CcdB, here from Alphaproteobacteria, is the toxin of a bacterial toxin-antitoxin pair. The site considered is made mostly of strands and loops, with hydrophobic side chains among polar and acidic ones.

Target sequence: MPKFDVYRLQDGGGLVLDCQADLLSDFGTRFVVPLLSCGEAPKPVARLNPIFTIEGRDYVMLPQLAASIPSSELQLKVTSLRDHDLTVGNALDMLISGF

Starting design, an 82-residue minibinder: SEGGEPSEEEQRRRVEEFLREFARLARKIARRRGVSPREAEIALAKHIKLNQAKIQLVRNASPAFVAMIRSIMLYSFAAFIQ

Structure prediction before any mutation:
Amino acid sequence: MPKFDVYRLQDGGGLVLDCQADLLSDFGTRFVVPLLSCGEAPKPVARLNPIFTIEGRDYVMLPQLAASIPSSELQLKVTSLRDHDLTVGNALDMLISGF
Amino acid sequence: SEGGEPSEEEQRRRVEEFLREFARLARKIARRRGVSPREAEIALAKHIKLNQAKIQLVRNASPAFVAMIRSIMLYSFAAFIQ
Repeated sequence: MPKFDVYRLQDGGGLVLDCQADLLSDFGTRFVVPLLSCGEAPKPVARLNPIFTIEGRDYVMLPQLAASIPSSELQLKVTSLRDHDLTVGNALDMLISGF
Repeated sequence: SEGGEPSEEEQRRRVEEFLREFARLARKIARRRGVSPREAEIALAKHIKLNQAKIQLVRNASPAFVAMIRSIMLYSFAAFIQ
């Protein structure tokens, strides 16, 4: 399962970003970070909560709401954020290390 | 209605309703997985405790944000009881 893939959760759960290394694909779970549209998200914190345009709409990445979910829930791929790998990485580093 | 944030009472009501619905759905997942009622209640209490920060966001969240929090917590609960 590729890291940086974006999935739509069923039943109105919104978008999640897969933040787990490709090599760690045999656990049956993925470490995901929610993406919430800017009009519905809390105020973004610099570096922690970057904004991405997905299908013409702006979404806030919310690492502070990260979760491990079953891989079977990641069915509806929307796009990949691999071209933003440094920005995603910096957000995760901010969560984990504070800088 | 108000032009600002919900009252403290409304915020508490939102959290209570969220927890009631989350617990109902989490118990259904546990039953489908064959988890005993005793084990399910222990796991549910631990999961709620570990996710208090997410739960408190419900106090002032849009309906879409509440739905996202609920989905993430349910799916992580399903992973937690694996």

All structures and outcomes here are computational predictions, and none has been checked by experiment. Substitutions are always in the binder, and each variant is compared with the parent sequence, the best design so far. The first parent is the starting design, which has no reliable placement on the target.

## Variant 1: positions 64, 67, 68 and 76

With lysine in place of Ala64, histidine in place of Ala67, serine in place of Met68 and leucine in place of Ser76, predicted affinity decreases. Neither design docks convincingly, so no contacts explain the result.

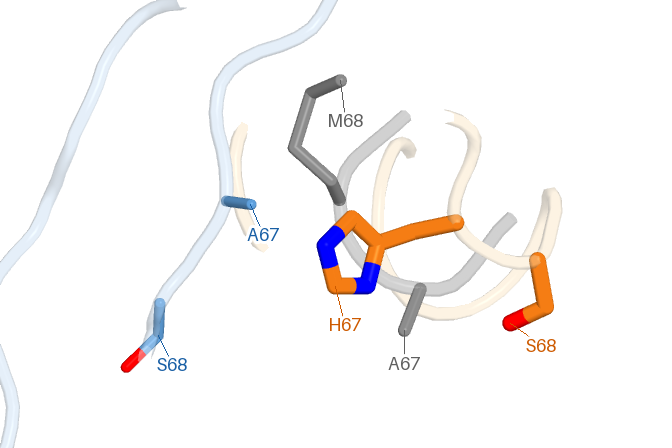
Serine 68 and histidine 67 (orange) with target Ala67 and Ser68 (blue), the old binder (side chains gray) overlaid on the new pose. These views use one predicted model apiece and draw its polar contacts as dashes; the text follows the consensus of the predictions, so the two can differ.

## Variant 2: positions 64 and 78

Tyrosine in place of Ala64 and proline in place of Ala78 lower predicted affinity. Proline may disturb helix 3, but the placement remains too uncertain to interpret.

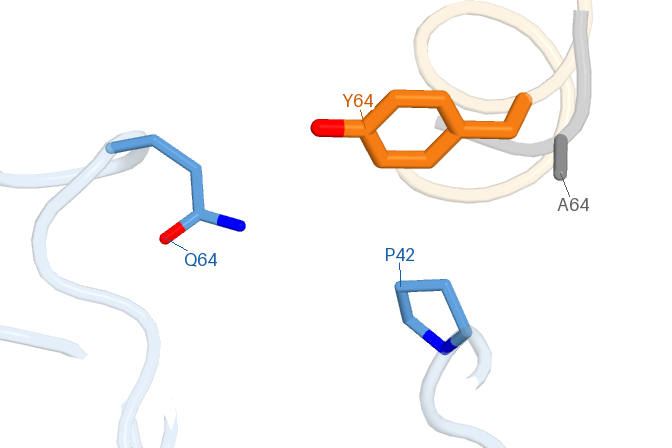
Tyrosine in place of Ala64 with target Pro42 and Gln64, the old binder overlaid on the new pose.

## Variant 3: positions 65 and 75

With methionine in place of Phe65 and arginine in place of Tyr75, predicted affinity increases greatly, and this becomes the parent sequence. Helix 3 now has a defined seat. Met65 rests against target Leu36, Pro42 and Leu65. Arg75 lies along target Leu9, Ile69 and Glu73, forming a salt bridge with that glutamate and a hydrogen bond to the target's Gln10 backbone. Arginine's long stem and charged tip appear well suited to this mixed surface, although the variant does not separate the two substitutions.

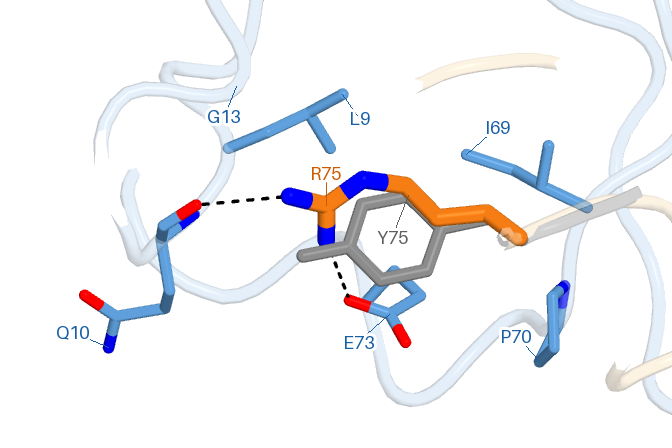
Arginine in place of Tyr75, with target Leu9, Gln10, Ile69 and Glu73.

## Variant 4: position 75

Leucine in place of Arg75 decreases predicted affinity. It keeps the packing against target Leu9, Ile69 and Glu73 but forms neither the salt bridge nor the hydrogen bond. Binder Met68 gains contact with target Gly13, while binder Ser71 loses its hydrogen bond there and binder Met65 leaves target Leu65. Arginine's polar tip probably adds something that packing cannot replace.

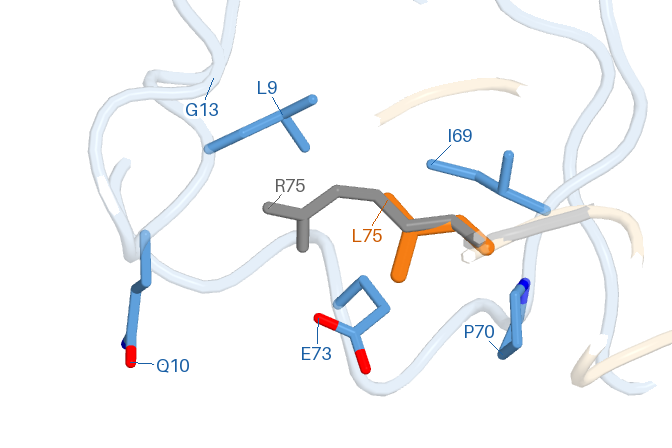
Leucine in place of Arg75, with target Leu9, Gln10, Ile69 and Glu73.

## Variant 5: positions 54, 69, 75 and 78

Aspartate in place of Lys54, arginine in place of Ile69, threonine in place of Arg75 and leucine in place of Ala78 sharply decrease predicted affinity, and the docking becomes uncertain. In the parent, binder Lys54 and Ile69 both touch target Leu65. Altered charges beside that leucine and removal of the Arg75 salt bridge could each contribute.

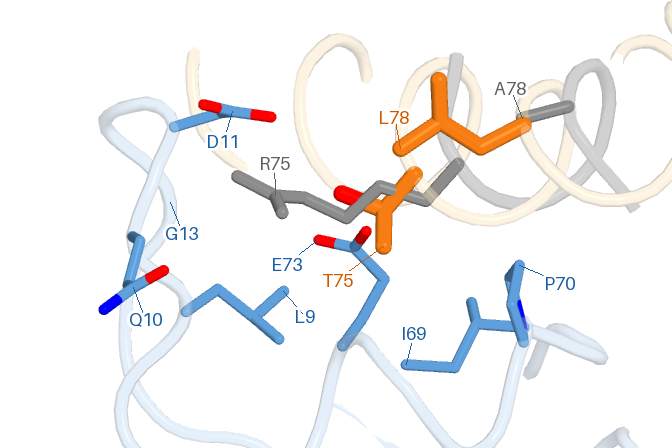
Threonine in place of Arg75 and leucine in place of Ala78, with target Leu9, Ile69, Pro70 and Glu73.

## Variant 6: position 42

Arginine in place of Ile42 leaves predicted affinity about the same and is not carried forward. Neither side chain at this helix 2 position makes lasting contact with the target.

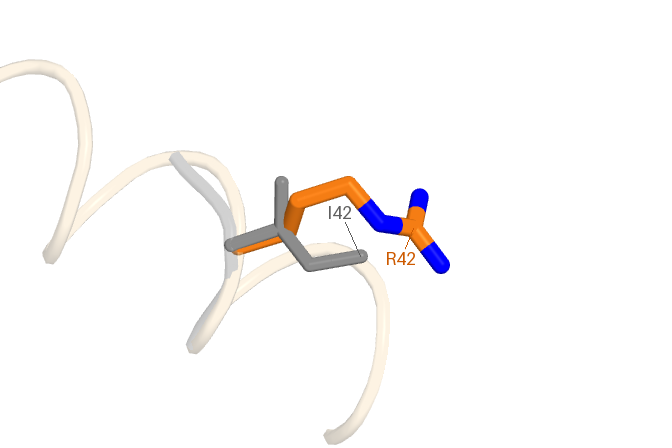
Arginine in place of Ile42, with no target residue near enough to draw.

## Variant 7: positions 64, 65, 75 and 76

With histidine in place of Ala64, leucine in place of Met65, glutamate in place of Arg75 and tyrosine in place of Ser76, predicted affinity falls steeply and no dependable pose remains. Glutamate may repel target Glu73, and tyrosine may not fit where binder Ser76 hydrogen-bonds to the target's Ser68 backbone. Neither effect is isolated.

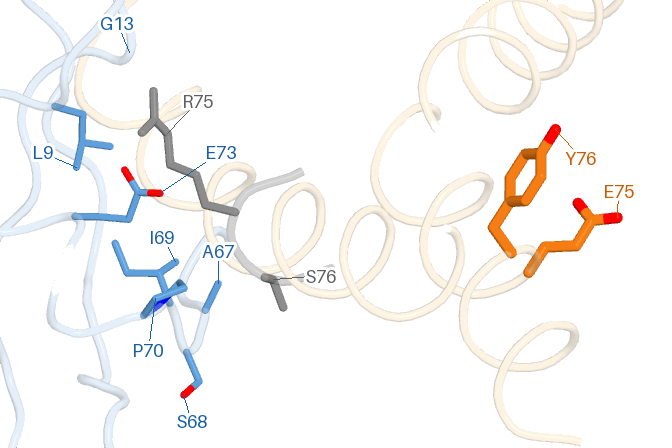
Glutamate 75 and tyrosine 76, overlaid on the parent's pose, with target Ser68, Ile69 and Glu73.

## Variant 8: positions 56, 59, 62 and 68

Glutamate in place of Gln56, lysine in place of Arg59, tyrosine in place of Ser62 and leucine in place of Met68 greatly decrease predicted affinity, leaving the placement unresolved. The parent's Gln56 and Arg59 make no regular target contact. Its loop residue Ser62 hydrogen-bonds to the target's Glu40 backbone, and its Met68 covers target Gly14, Pro34 and Leu36, so these positions are the likelier causes.

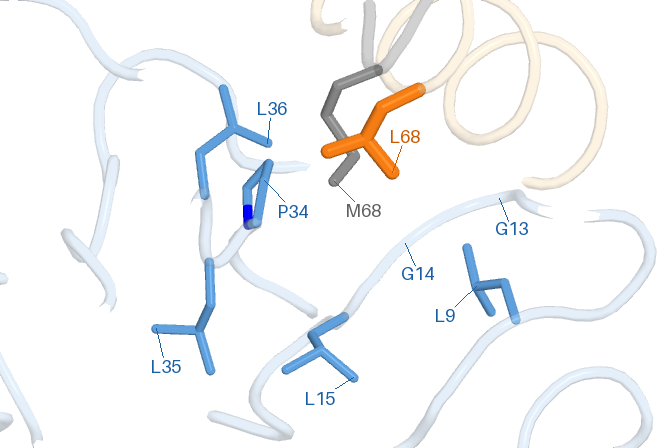
Leucine in place of Met68, with target Gly14, Pro34 and Leu36.

## Variant 9: positions 54 and 64

Alanine in place of Lys54 and lysine in place of Ala64 bring a large decrease in predicted affinity and an uncertain pose. Alanine lacks the reach of Lys54, which leans on target Leu65 and hydrogen-bonds to the target's Ala66 backbone. Binder Ala64 touches target Glu40, so lysine might seem attractive there, but any such attraction does not rescue the pair.

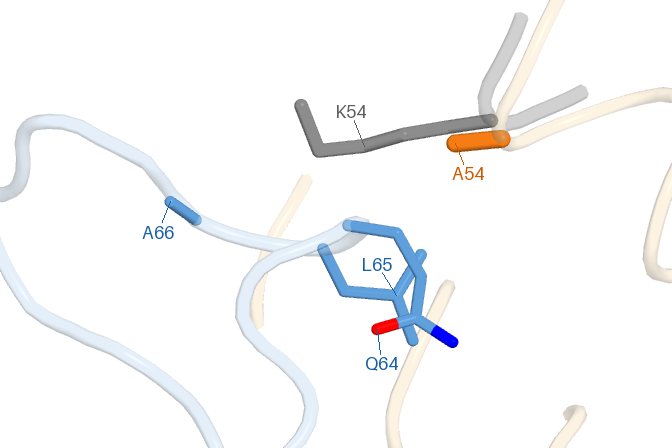
Alanine in place of Lys54, with target Gln64, Leu65 and Ala66.

## Variant 10: position 50

Glutamine in place of Leu50 increases predicted affinity and joins the parent sequence. Neither residue at this helix 2 position consistently touches the target, so contacts do not explain the gain.

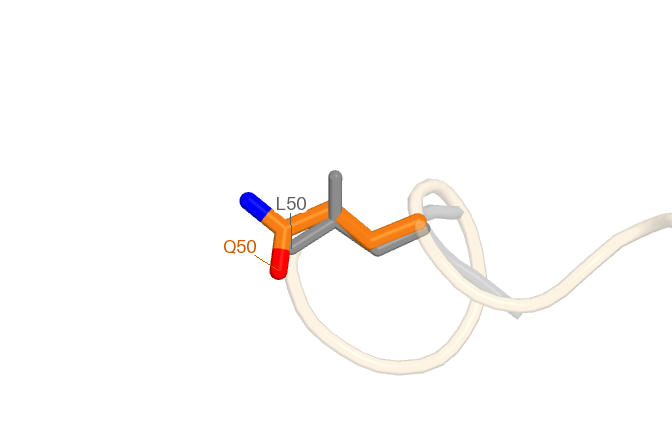
Glutamine in place of Leu50, with no target residue near enough to draw.

## Variant 11: positions 57 and 65

With alanine in place of Leu57 and phenylalanine in place of Met65, predicted affinity decreases sharply and the binder no longer docks reliably. The parent's Leu57 only grazes target Gln64 and Leu65, and its Met65 meets that same leucine. Shrinking one side chain while enlarging the other may upset their shared packing, but neither can be blamed alone.

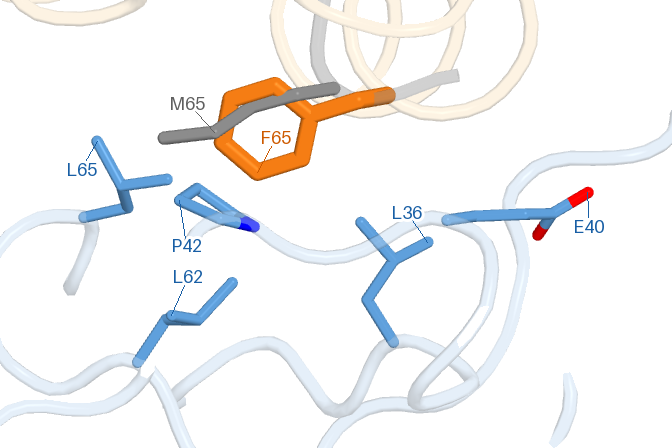
Phenylalanine in place of Met65, with target Leu36, Pro42, Leu62 and Leu65.

## Variant 12: positions 62, 64, 68 and 75

Tyrosine in place of Ser62, lysine in place of Ala64, tyrosine in place of Met68 and lysine in place of Arg75 greatly lower predicted affinity, with no trustworthy pose. All four positions touch the target in the parent. Added bulk may crowd target Glu40 and Pro34, while lysine 75 keeps the charge but may miss arginine's hydrogen-bond geometry.

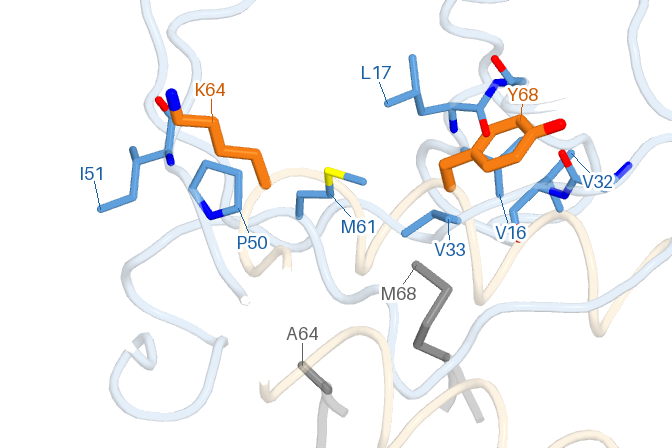
Tyrosine 68 and lysine 64, overlaid on the parent's pose, with target Val16, Asp18, Phe31 and Val32.

## Variant 13: positions 39, 65, 68 and 69

With arginine in place of Glu39, phenylalanine in place of Met65, leucine in place of Met68 and threonine in place of Ile69, predicted affinity increases. All four enter the parent sequence.

Phe65 keeps methionine's partners and adds target Leu62. Leu68 retains target Pro34 and Leu36 and exchanges target Gly14 for Leu65. Thr69 still touches target Leu65, and Arg39 makes no stable contact. Elsewhere, binder Leu57 settles against target Gln64, while binder Ile72 loses target Ala67.

Fuller coverage of the hydrophobic patch plausibly explains the gain, though no substitution is isolated. Phe65 and Leu68 each appear in earlier variants that fare badly, so those results probably depend on the accompanying residues.

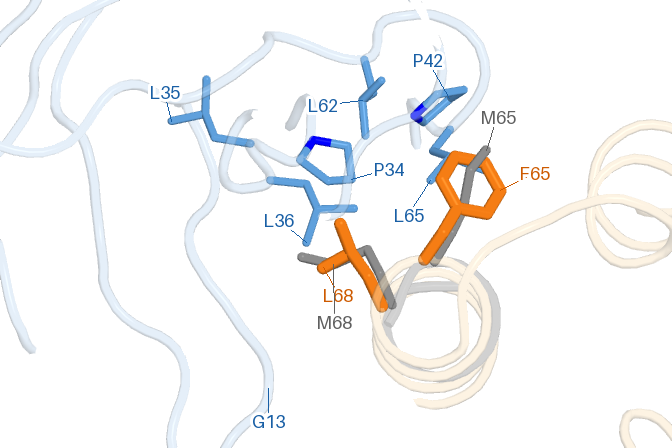
Leucine in place of Met68 and phenylalanine in place of Met65, with target Pro34, Leu36, Leu62 and Leu65.

## Variant 14: positions 23, 57, 65 and 68

Valine in place of Ala23, alanine in place of Leu57 and methionine in place of both Phe65 and Leu68 decrease predicted affinity. Position 23 stays off the interface, and Met65 keeps all of phenylalanine's partners. However, Ala57 loses target Gln64, Met68 retains only target Pro34, and binder Thr69 parts from target Leu65. This thinner packing may account for the decline.

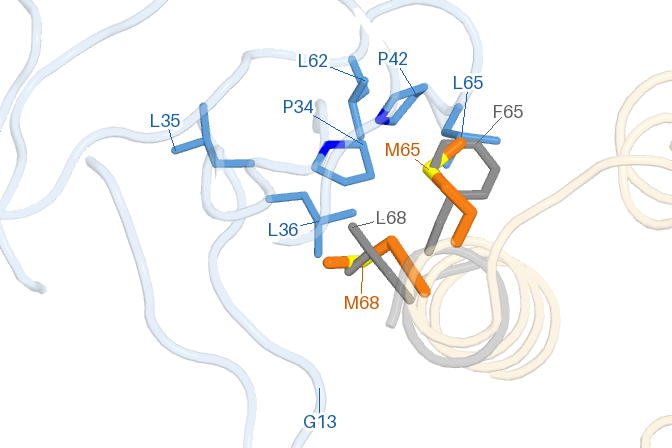
Methionine in place of Leu68 and Phe65, with target Pro34, Leu36, Leu62 and Leu65.

## Variant 15: position 54

With leucine in place of Lys54, predicted affinity drops steeply. Leucine still touches target Leu65, but the hydrogen bond to the target's Ala66 backbone disappears. Binder Leu57 and Thr69 also lose target Gln64 and Leu65, respectively. This suggests that lysine's amino group pins helix 2 to the target loop and steadies the packing nearby.

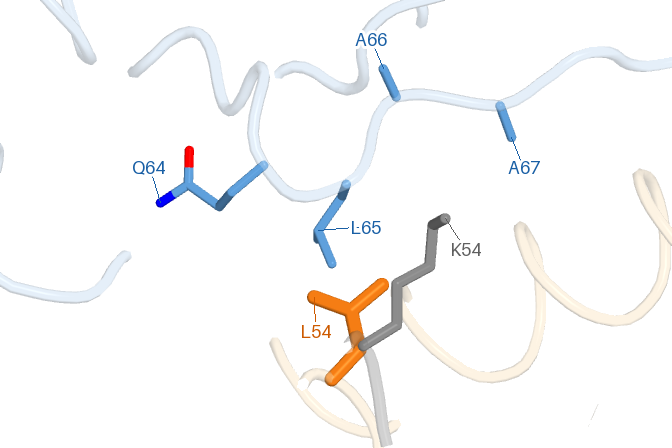
Leucine in place of Lys54, with target Gln64, Leu65 and Ala66.

## Variant 16: position 72

Leucine in place of Ile72 lowers predicted affinity. Both isomers rest on target Pro34, so the contacts offer no explanation, though isoleucine's branching may fit more closely.

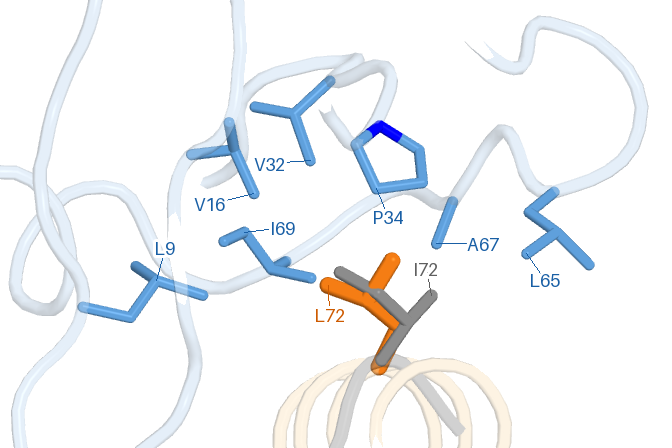
Leucine in place of Ile72, with target Val32, Pro34 and Ala67.

## Variant 17: position 68

With phenylalanine in place of Leu68, predicted affinity decreases. The ring keeps target Pro34 and Leu36 and reaches target Gly14 and Val16, but gives up target Leu65. Fit and direction seem to matter more here than the spread of contacts.

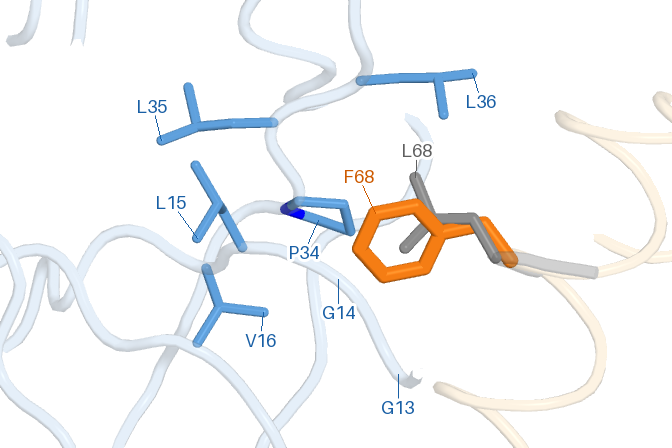
Phenylalanine in place of Leu68, with target Gly14, Val16, Pro34 and Leu36.

## What CcdB wants from a binder

The best design overall is variant 13: SEGGEPSEEEQRRRVEEFLREFARLARKIARRRGVSPRRAEIALAKHIKQNQAKIQLVRNASPAFVALTRSIMLRSFAAFIQ

It has a confidently modelled interface and far higher predicted affinity than the start. It carries Arg39, Gln50, Leu68, Thr69 and Arg75, with position 65 back at its original phenylalanine.

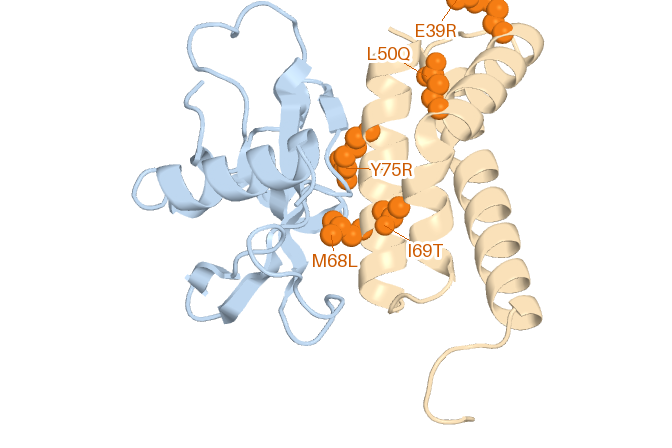
The final complex, with the target pale blue, the binder pale orange and side chains that differ from the start as orange spheres.

The predictions favor a hydrophobic face on helix 3, flanked by long, basic side chains. Binder Lys54 reaches the target's Ala66 backbone, and binder Arg75 engages target Glu73 and the Gln10 backbone. Leucine at either position lowers predicted affinity, especially at 54.

Between them, the favored set is Phe65, Leu68 and Ile72, which covers target Pro34, Leu36, Pro42, Leu62 and Leu65. Methionine also packs at 65, whereas phenylalanine at 68 and leucine at 72 are each disfavored. Binder Leu57 and Thr69 add packing at the target's Gln64 and Leu65, and binder Ser71 hydrogen-bonds to the target's Gly13 backbone. Glutamine is preferred to leucine at binder position 50, without an evident contact.

On weaker evidence from combined substitutions, the predictions also favor keeping binder Ser62, Ala64 and Ser76 small, retaining leucine at 57, and avoiding acidic residues at 54 and 75.